# Pairing a minibinder with a strand of phosphopantetheine adenylyltransferase

How does a small protein hold a surface that is polar and oily at once? This site on phosphopantetheine adenylyltransferase offers a strand with backbone groups available for hydrogen bonding, flanked by helices bearing both hydrophobic and charged side chains. A binder has to displace water from that surface while finding partners for the polar groups it buries.

Target sequence: MKTVLYPGSFDPFTNGHRDLVARAGLLFDQVIVAVAVNSEKSPMFTLEERKELIEKSCADLPHVKVVAFRGLVVDAIEKYNAQAVLRGLRAFSDFEYELQMALMNRSLRRECETIFMMPTLENSYVASRLVKEVAALKGNYRQYVPEVVAEAIEAKLAERRGGND

Starting binder, 80 residues: HSKRDGLMEVKVVTLKLSNGKLVKIAIIVLEYEGYTMTLVLPLMKDGVDLLEENLDYFKEYYNEEGVKKLEKVIEEAKKQ

Structure prediction before any mutation:
């Protein structure tokens, strides 16, 4: 069984994330989406909410498993016996910098390769932070996220308006 | 310095997206100094641009056969 680890905060999970997860099945029998426990100061969603949203967003993808991890990615790689780490690559990425970081991480674990994957969707270069900013400005964030995530964002925004302080 | 010690293998696959659109995907396996990296790029403007912008890097570090295949893939993608 070939396994790739996809670590991130996923706050929220986006269509770009889902595109990468779906296409990783080209190379791997299993994708472990590893949700980082301590990723941000003020997350929009709790860890359990993020796990559930990813599971629902990927329910039609049998190769996907969602876990939480704490600490270093290299430790999660070992825990889940992953042969590779999946990283997103955007058109505006500093490619040479990304290669240098991958080589540096090799010194930490020589047998684990890095898969750089560029999304195919036009909206896939929209980061989770930008999704949150668009939502805060009452823009059309739904186009950038799976439907279940869009519904969860709407509920969070309604909750914040009702409970603002 | 330039050594061309690296191995590059290039494959192209065609995927059918959920909207029915066909997209060619480059799968590029890079092996250098015992480390393997794999690039998975759509052969559309953004992916082609990234490959072209870094072609000198690939030529400097990877085998001639792999680089020639990559150049051919880039040229074919640009004909669209």
């Amino acid at each position: 069984m070939k396994t790739v680890l996809y670590p991130g905060s996923f706050d929220p999970f986006t269509n770009g994330h889902r595109d990468l997860v779906a296409r990783a099945g080209l190379l791997f029998d299993q994708v472990i989406v590893a949700v980082a426990v301590n990723s941000e100061k003020s997350p929009m969603f709790t860890l359990e909410e993020r796990k559930e949203l990813i599971e629902k967003s990927c329910a039609d993808l049998p190769h996907v498993k969602v876990v939480a991890f704490r600490g270093l990615v290299v430790d999660a790689i070992e825990k889940y016996n992953a042969q590779a780490v999946l990283r997103g690559l955007r058109a505006f990425s500093d490619f040479e910098y990304e290669l240098q970081m991958a080589l540096m991480n090799r010194s930490l674990r020589r047998e684990c390769e890095t898969i750089f994957m560029m999304p195919t969707l036009e909206n896939s270069y929209v980061a989770s932070r930008l999704v949150k900013e668009v939502a805060a400005l009452k823009g059309n964030y739904r186009q950038y996220v799976p439907e279940v995530v869009a519904e969860a964002i709407e509920a969070k925004l309604a909750e914040r308006r009702g409970g603002n302080d | 310095h330039s050594k061309r010690d690296g191995l590059m293998e290039v494959k192209v696959v065609t995927l059918k997206l959920s909207n029915g659109k066909l997209v060619k995907i480059a799968i590029i396996v890079l092996e250098y100094e015992g480390y393997t990296m794999t690039l998975v790029l759509p052969l559309m403007k953004d992916g082609v641009d990234l490959l072209e912008e870094n072609l000198d890097y690939f030529k400097e570090y990877y085998n001639e056969e792999g680089v020639k295949k990559l150049e051919k893939v880039i040229e074919e993608a640009k004909k669209q």

All structures and effects on binding here come from a computer model, and none is measured.

At the start, the binder's third strand lies alongside the target's strand, with binder T38 and V40 making backbone hydrogen bonds to target T114, F116 and M118. The binder's first helix meets target F95 and L99, while its first two strands face target R23, L26 and L27. Each variant is built from and compared with the parent, the best design so far. All substitutions are in the binder.

## The paired strand and its neighbours

Q: What follows from L to M at position 15, L to S at position 39 and V to K at position 40?

A: Predicted affinity decreases sharply, and the starting design remains the parent. Binder L15 normally touches target R23 and L26, while L39 rests against target F95 and F116, and V40 against target M117. The variant has no reliable placement. Small, polar serine and charged lysine probably suit the strand's oily surroundings poorly, but neither is tested alone.

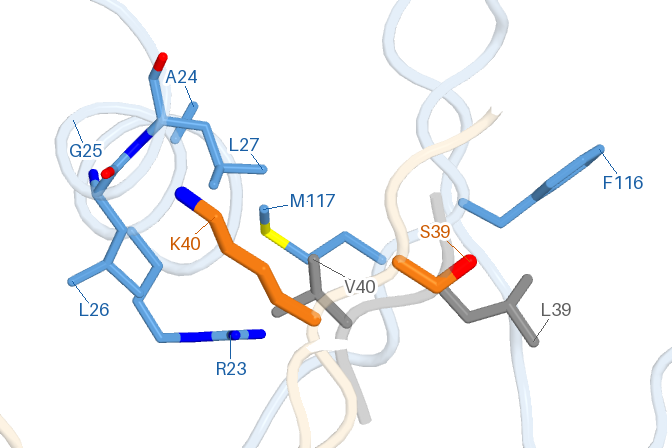
V to K at position 40 and L to S at position 39, laid onto the parent's pose near target L27, F116 and M117, with old side chains gray, new ones orange and target residues blue. These views use one predicted model apiece and draw its polar contacts as dashes; some don't hold up in repeat predictions, and the text doesn't count them.

Q: What about V to R at position 29, Y to R at position 32 and L to I at position 41?

A: This variant comes out ahead in the prediction and becomes the parent. On the binder's second strand, R29 forms a salt bridge with target E113, where valine had no steady contact. Binder T38 also gains a hydrogen bond to that glutamate, although binder I27 leaves target L27. Position 32 has no steady partner either way, and I41 touches target M118 as leucine did. The new polar pairings are a plausible source of the gain, though the substitutions are not separated.

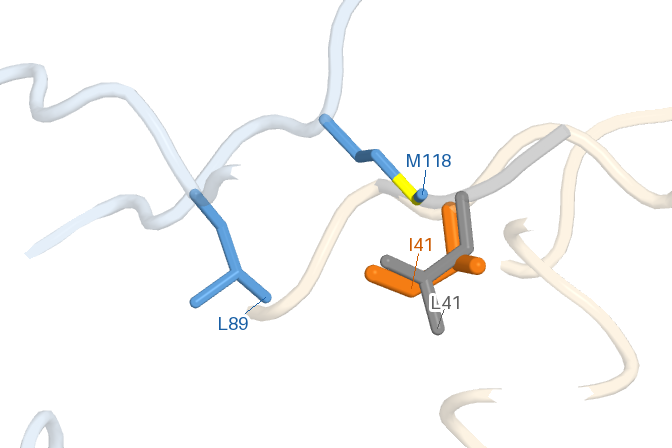
L to I at position 41, beside target L89 and M118.

Q: How does the design respond to V to K at position 13 and L to I at position 39?

A: It is inferior by the score, so the parent stays. Position 13, on the first strand, loses a glancing contact with target L26. Binder I39 still meets target F95 and F116, but binder Y57 loses target F95. Isoleucine branches closer to the backbone than leucine and may shift the nearby packing, though the lysine could also be responsible.

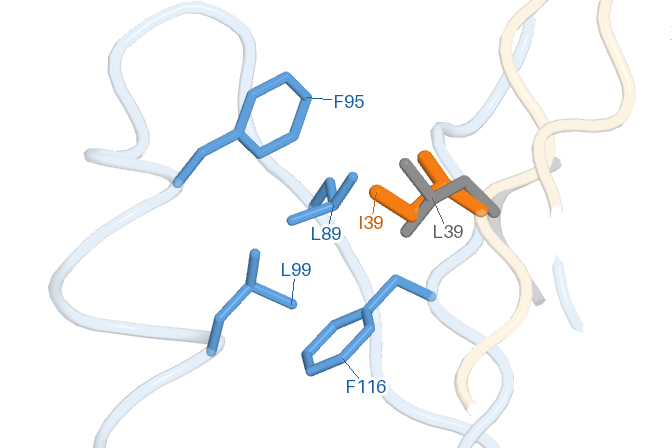
L to I at position 39, among target L89, F95, L99 and F116.

## Where strand and helix meet the target

Q: Suppose we take P to I at position 42 with Y to I at position 57?

A: The pair is predicted to destabilize the complex greatly and is dropped. In the parent, P42 on the third strand touches target M118 and T120, and Y57 on the helix spans target F95, E96 and L99. The model cannot place the variant confidently. Losing either proline's backbone constraint or tyrosine's broad ring could be the cause.

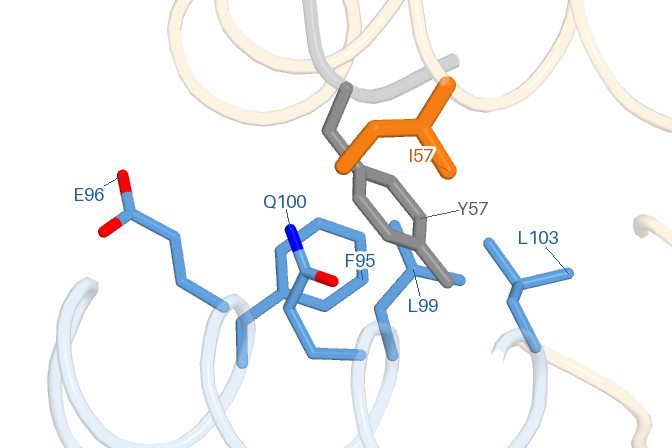
Y to I at position 57, facing target F95, E96 and L99.

Q: Where do L to I at position 39, I to R at position 41, Y to A at position 57 and F to N at position 58 leave the design?

A: Far behind in the prediction, with the parent unchanged. Binder L39, Y57 and F58 all meet target F95 in the parent, and I41 meets target M118. No dependable structure emerges, but removing two rings and putting a charge beside methionine would be expected to disrupt this hydrophobic cluster.

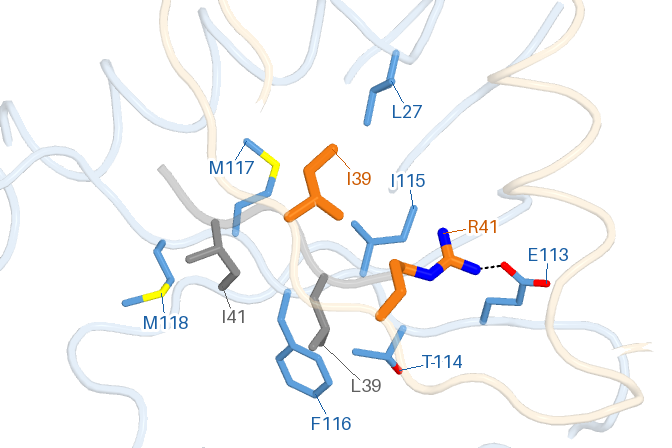
L to I at position 39 and I to R at position 41, along target E113 to M118.

Q: What is the effect of V to A at position 40 and D to N at position 46?

A: Predicted affinity decreases, and neither is kept. Binder A40 preserves the backbone hydrogen bonds and still touches target M117, though with a smaller side chain. On the helix, D46 had touched target A91 and hydrogen-bonded to target Y125, whereas N46 only grazes target M118 and L121. Binder Y57 also loses target F95. Reduced burial and the missing hydrogen bond may both contribute.

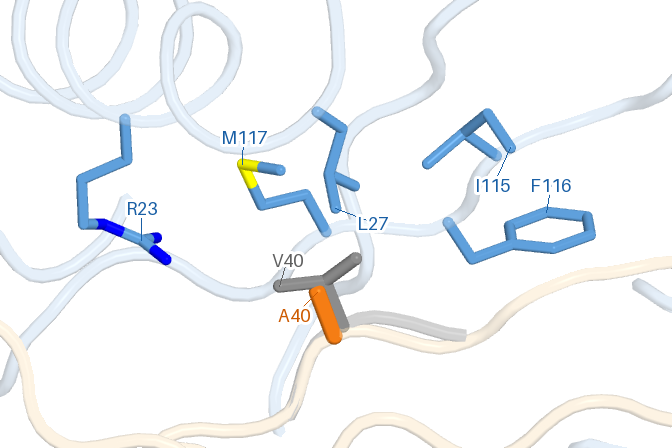
V to A at position 40, near target L27, F116 and M117.

Q: Now consider V to E at position 13, T to V at position 38, D to K at position 46 and F to Y at position 58. What happens?

A: The variant is markedly inferior by the score and is set aside. Binder V38 keeps the backbone pairing but lacks threonine's hydroxyl, so the hydrogen bond to target E113 disappears. Binder K46 gives up target A91 and Y125, and L15 loses target R23. Binder Y58 still meets target F95, while E13 finds no steady partner. The lost hydrogen bonds offer a reasonable, if unproven, explanation.

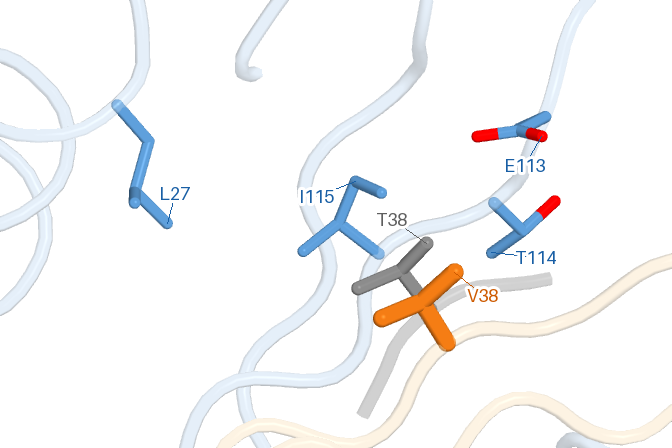
T to V at position 38, opposite target E113, T114 and I115.

## Side chains along the third strand

Q: How does a variant fare with V to S at position 13, M to L at position 37, D to E at position 46 and N to E at position 54?

A: Its predicted affinity falls steeply, and the parent stands. Binder M37 had reached target L99, L103 and F116, a space that branched leucine may fill less well. Binder N54 had touched target F95, an unlikely partner for glutamate, and lengthening D46 could disturb its bond to target Y125. With the binding geometry uncertain, these remain conjectures.

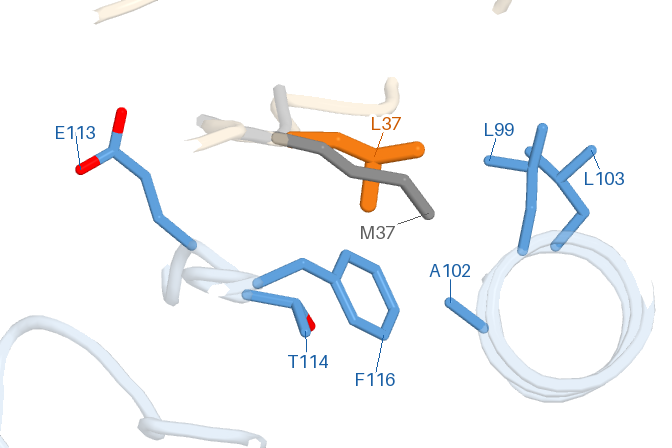
M to L at position 37, among target L99, L103 and F116.

Q: And M to A at position 37 with L to K at position 39?

A: Strong destabilization is predicted, so both are discarded. These side chains project from the same face of the binder strand and, in the parent, together cover target F95, L99, L103 and F116. The model settles on no clear arrangement. Alanine would presumably leave a gap, and lysine would bring charge into a nonpolar patch.

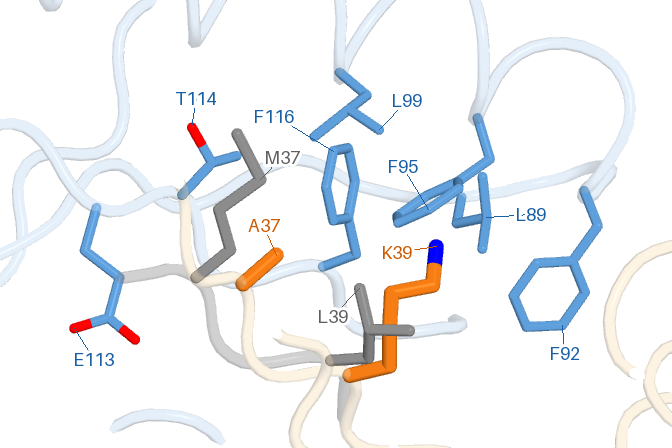
M to A at position 37 and L to K at position 39, near target F95, L99 and F116.

Q: What comes of M to I at position 37, T to I at position 38, V to I at position 40 and P to R at position 42?

A: The variant trails far behind in the prediction and is not kept. The original residues follow the target from E113 to T120 and include those that pair the backbones. The variant cannot be positioned reliably. Isoleucine generally favors strands, so the trouble may lie in crowding, the lost hydroxyl or the replacement of proline.

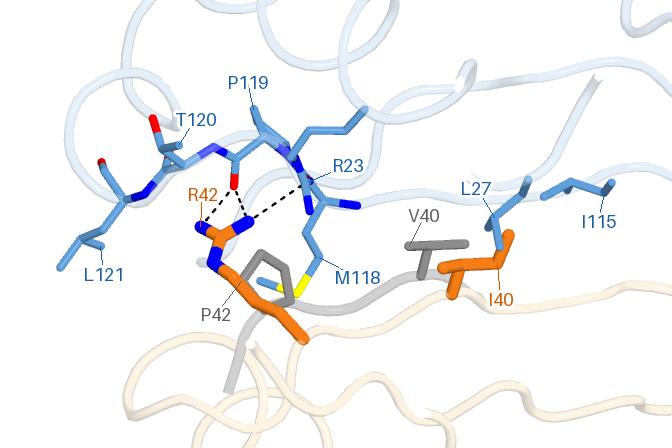
V to I at position 40 and P to R at position 42, near target L27, M118 and T120.

Q: What do we get from R to E at position 29, Y to A at position 35, I to F at position 41 and N to I at position 54?

A: A large decrease in predicted affinity, leaving the parent in place. Binder R29 had paired with target E113, which glutamate would tend to repel. Alanine removes the ring that touched target L103, and the other substitutions reshape side chains beside target M118 and F95. There is no trustworthy structure to tell these effects apart.

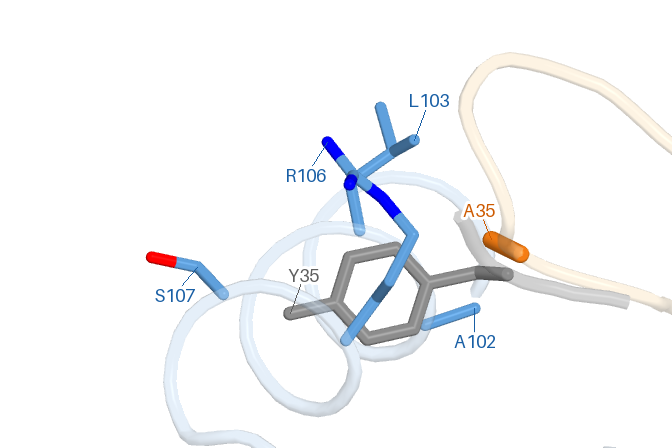
Y to A at position 35, beside target A102, L103 and R106.

## The target's flanking helices

Q: How do L to D at position 15 and F to W at position 58 affect the complex?

A: They are predicted to stabilize it greatly, and this variant becomes the parent. Where leucine simply touched target R23, binder D15 forms a salt bridge with it and also meets target L26. The larger ring of binder W58 covers target F92 as well as F95. Elsewhere, binder L30, E33 and Y35 gain contacts along that same target helix, while I41, N54 and Y57 give some up. Charge pairing, wider aromatic coverage or both could account for the gain.

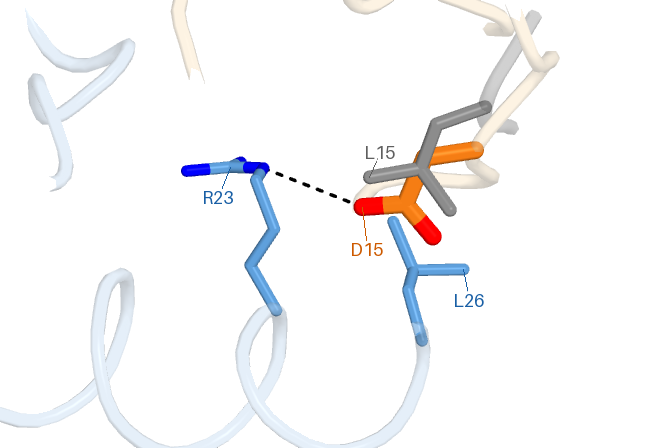
L to D at position 15, beside target R23 and L26.

Q: What does this parent make of P to I at position 42 and Y to L at position 57?

A: The result is far inferior by the score and is dropped. Binder I42 keeps target T120 but trades target M118 for R23. Binder L57 touches target L99 in place of F92 and F95, and D15 loses its salt bridge. This echoes the earlier variant at these two positions, again without showing which matters more.

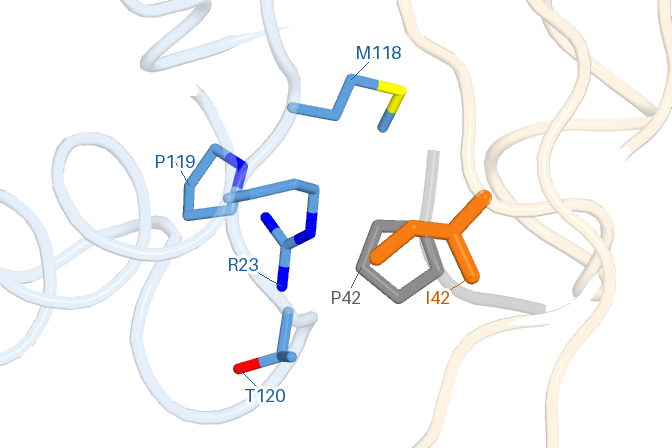
P to I at position 42, near target R23, M118 and T120.

Q: What happens with I to H at position 25, Y to I at position 35 and W to F at position 58?

A: Predicted affinity is essentially unchanged, and the parent is retained. On the second strand, H25 hydrogen-bonds to target R23, which isoleucine only touched, while binder D15 loses its salt bridge. Binder I35 keeps target L99 and A102 but loses target R109 and the hydrogen bond to T114. Binder F58 holds target F92 without F95. Gains and losses may roughly cancel.

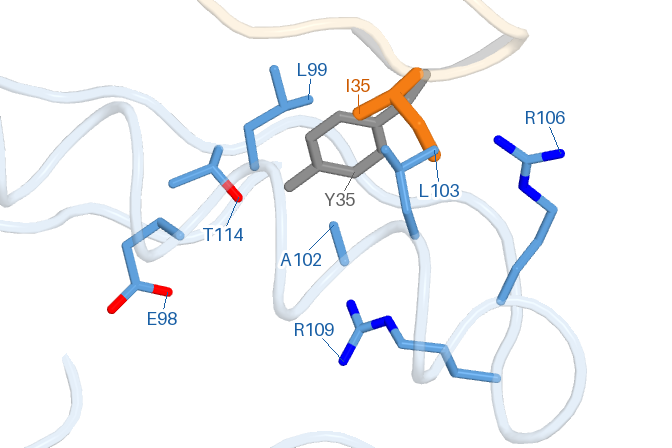
Y to I at position 35, among target L99, A102, R109 and T114.

Q: What about D to E at position 15 with L to W at position 39?

A: This pair comes out behind in the prediction and is not carried forward. Binder E15 preserves the salt bridge to target R23, and W39 adds target L89 to F95 and F116. Binder I41 shifts from target L89 to M118, while L17 and E33 lose target T120 and L103. The bulky ring may displace its neighbours, but the contacts give no clear explanation.

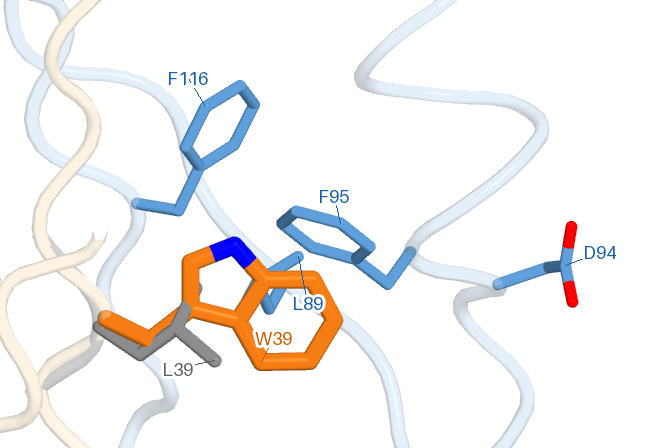
L to W at position 39, among target L89, F95 and F116.

Q: What results from D to L at position 15, S to Y at position 18, I to H at position 25 and Y to I at position 35?

A: Predicted affinity increases, and all four are kept. Binder L15 exchanges the salt bridge for hydrophobic contact with target L26 and L27. In a binder loop, S18 had only brushed target R18, whereas Y18 hydrogen-bonds to target R18 and D60 and rests against L61. Binder H25 again bonds to target R23, and I35 loses the bond to target T114 but meets L99, A102, L103 and R109. Tyrosine's reach is an attractive explanation, though it is not isolated. The salt bridge at position 15 appears dispensable in this setting.

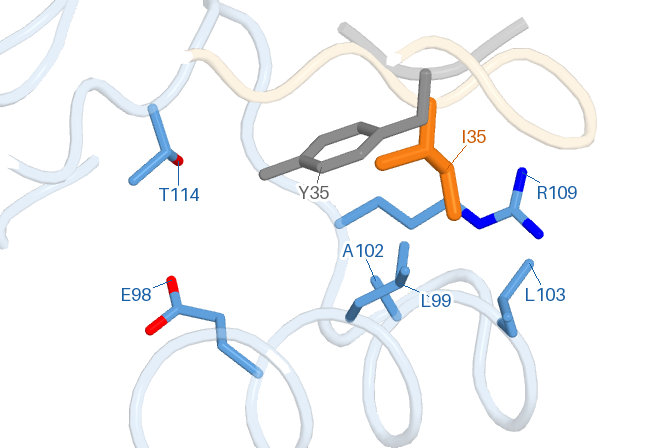
Y to I at position 35, against target L99, A102, L103 and R109.

## The whole interface

That last variant is the best overall, far ahead of the start in the prediction. It carries Y18, H25, R29, R32, I35, I41 and W58, with position 15 back at leucine, and its interface is modelled with confidence.

Final sequence: HSKRDGLMEVKVVTLKLYNGKLVKHAIIRLEREGITMTLVIPLMKDGVDLLEENLDYWKEYYNEEGVKKLEKVIEEAKKQ

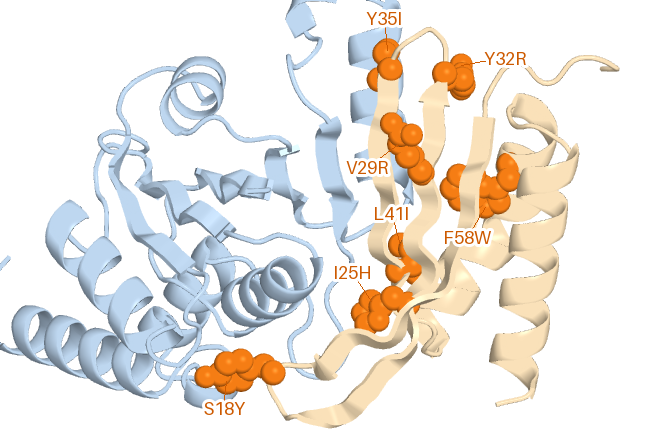
The final complex, with the target pale blue, the binder pale orange and side chains that differ from the start as orange spheres.

The predictions favor a binder strand paired with target T114, F116 and M118 through positions 38 and 40. Threonine at 38 adds a hydrogen bond to target E113, and valine at 40 covers target L27 and M117. Around them, the favored binder residues are flexible M37, nonpolar L39 and rigid P42, with aromatic rings at 57 and 58 over target F92 and F95.

At the edges, the best-ranked design has a hydrophobic side chain at 35, a hydrogen-bond partner for target R23 at 25, and a tyrosine at 18 reaching target R18 and D60. Position 15 accommodates leucine or aspartate, depending on its neighbours. Binder R29 accompanies an early gain, but its salt bridge is absent from the final interface.

The predictions disfavor variants that put positive charge at positions 39 to 42, shrink or branch M37, reshape L39, or remove the hydroxyl at 38, the proline at 42 or the ring at 57. Because every substitution arrives with others, these preferences are inferred from combinations. Together they favor a closely fitted hydrophobic core around the paired strand, with polar side chains placed where the target offers them partners.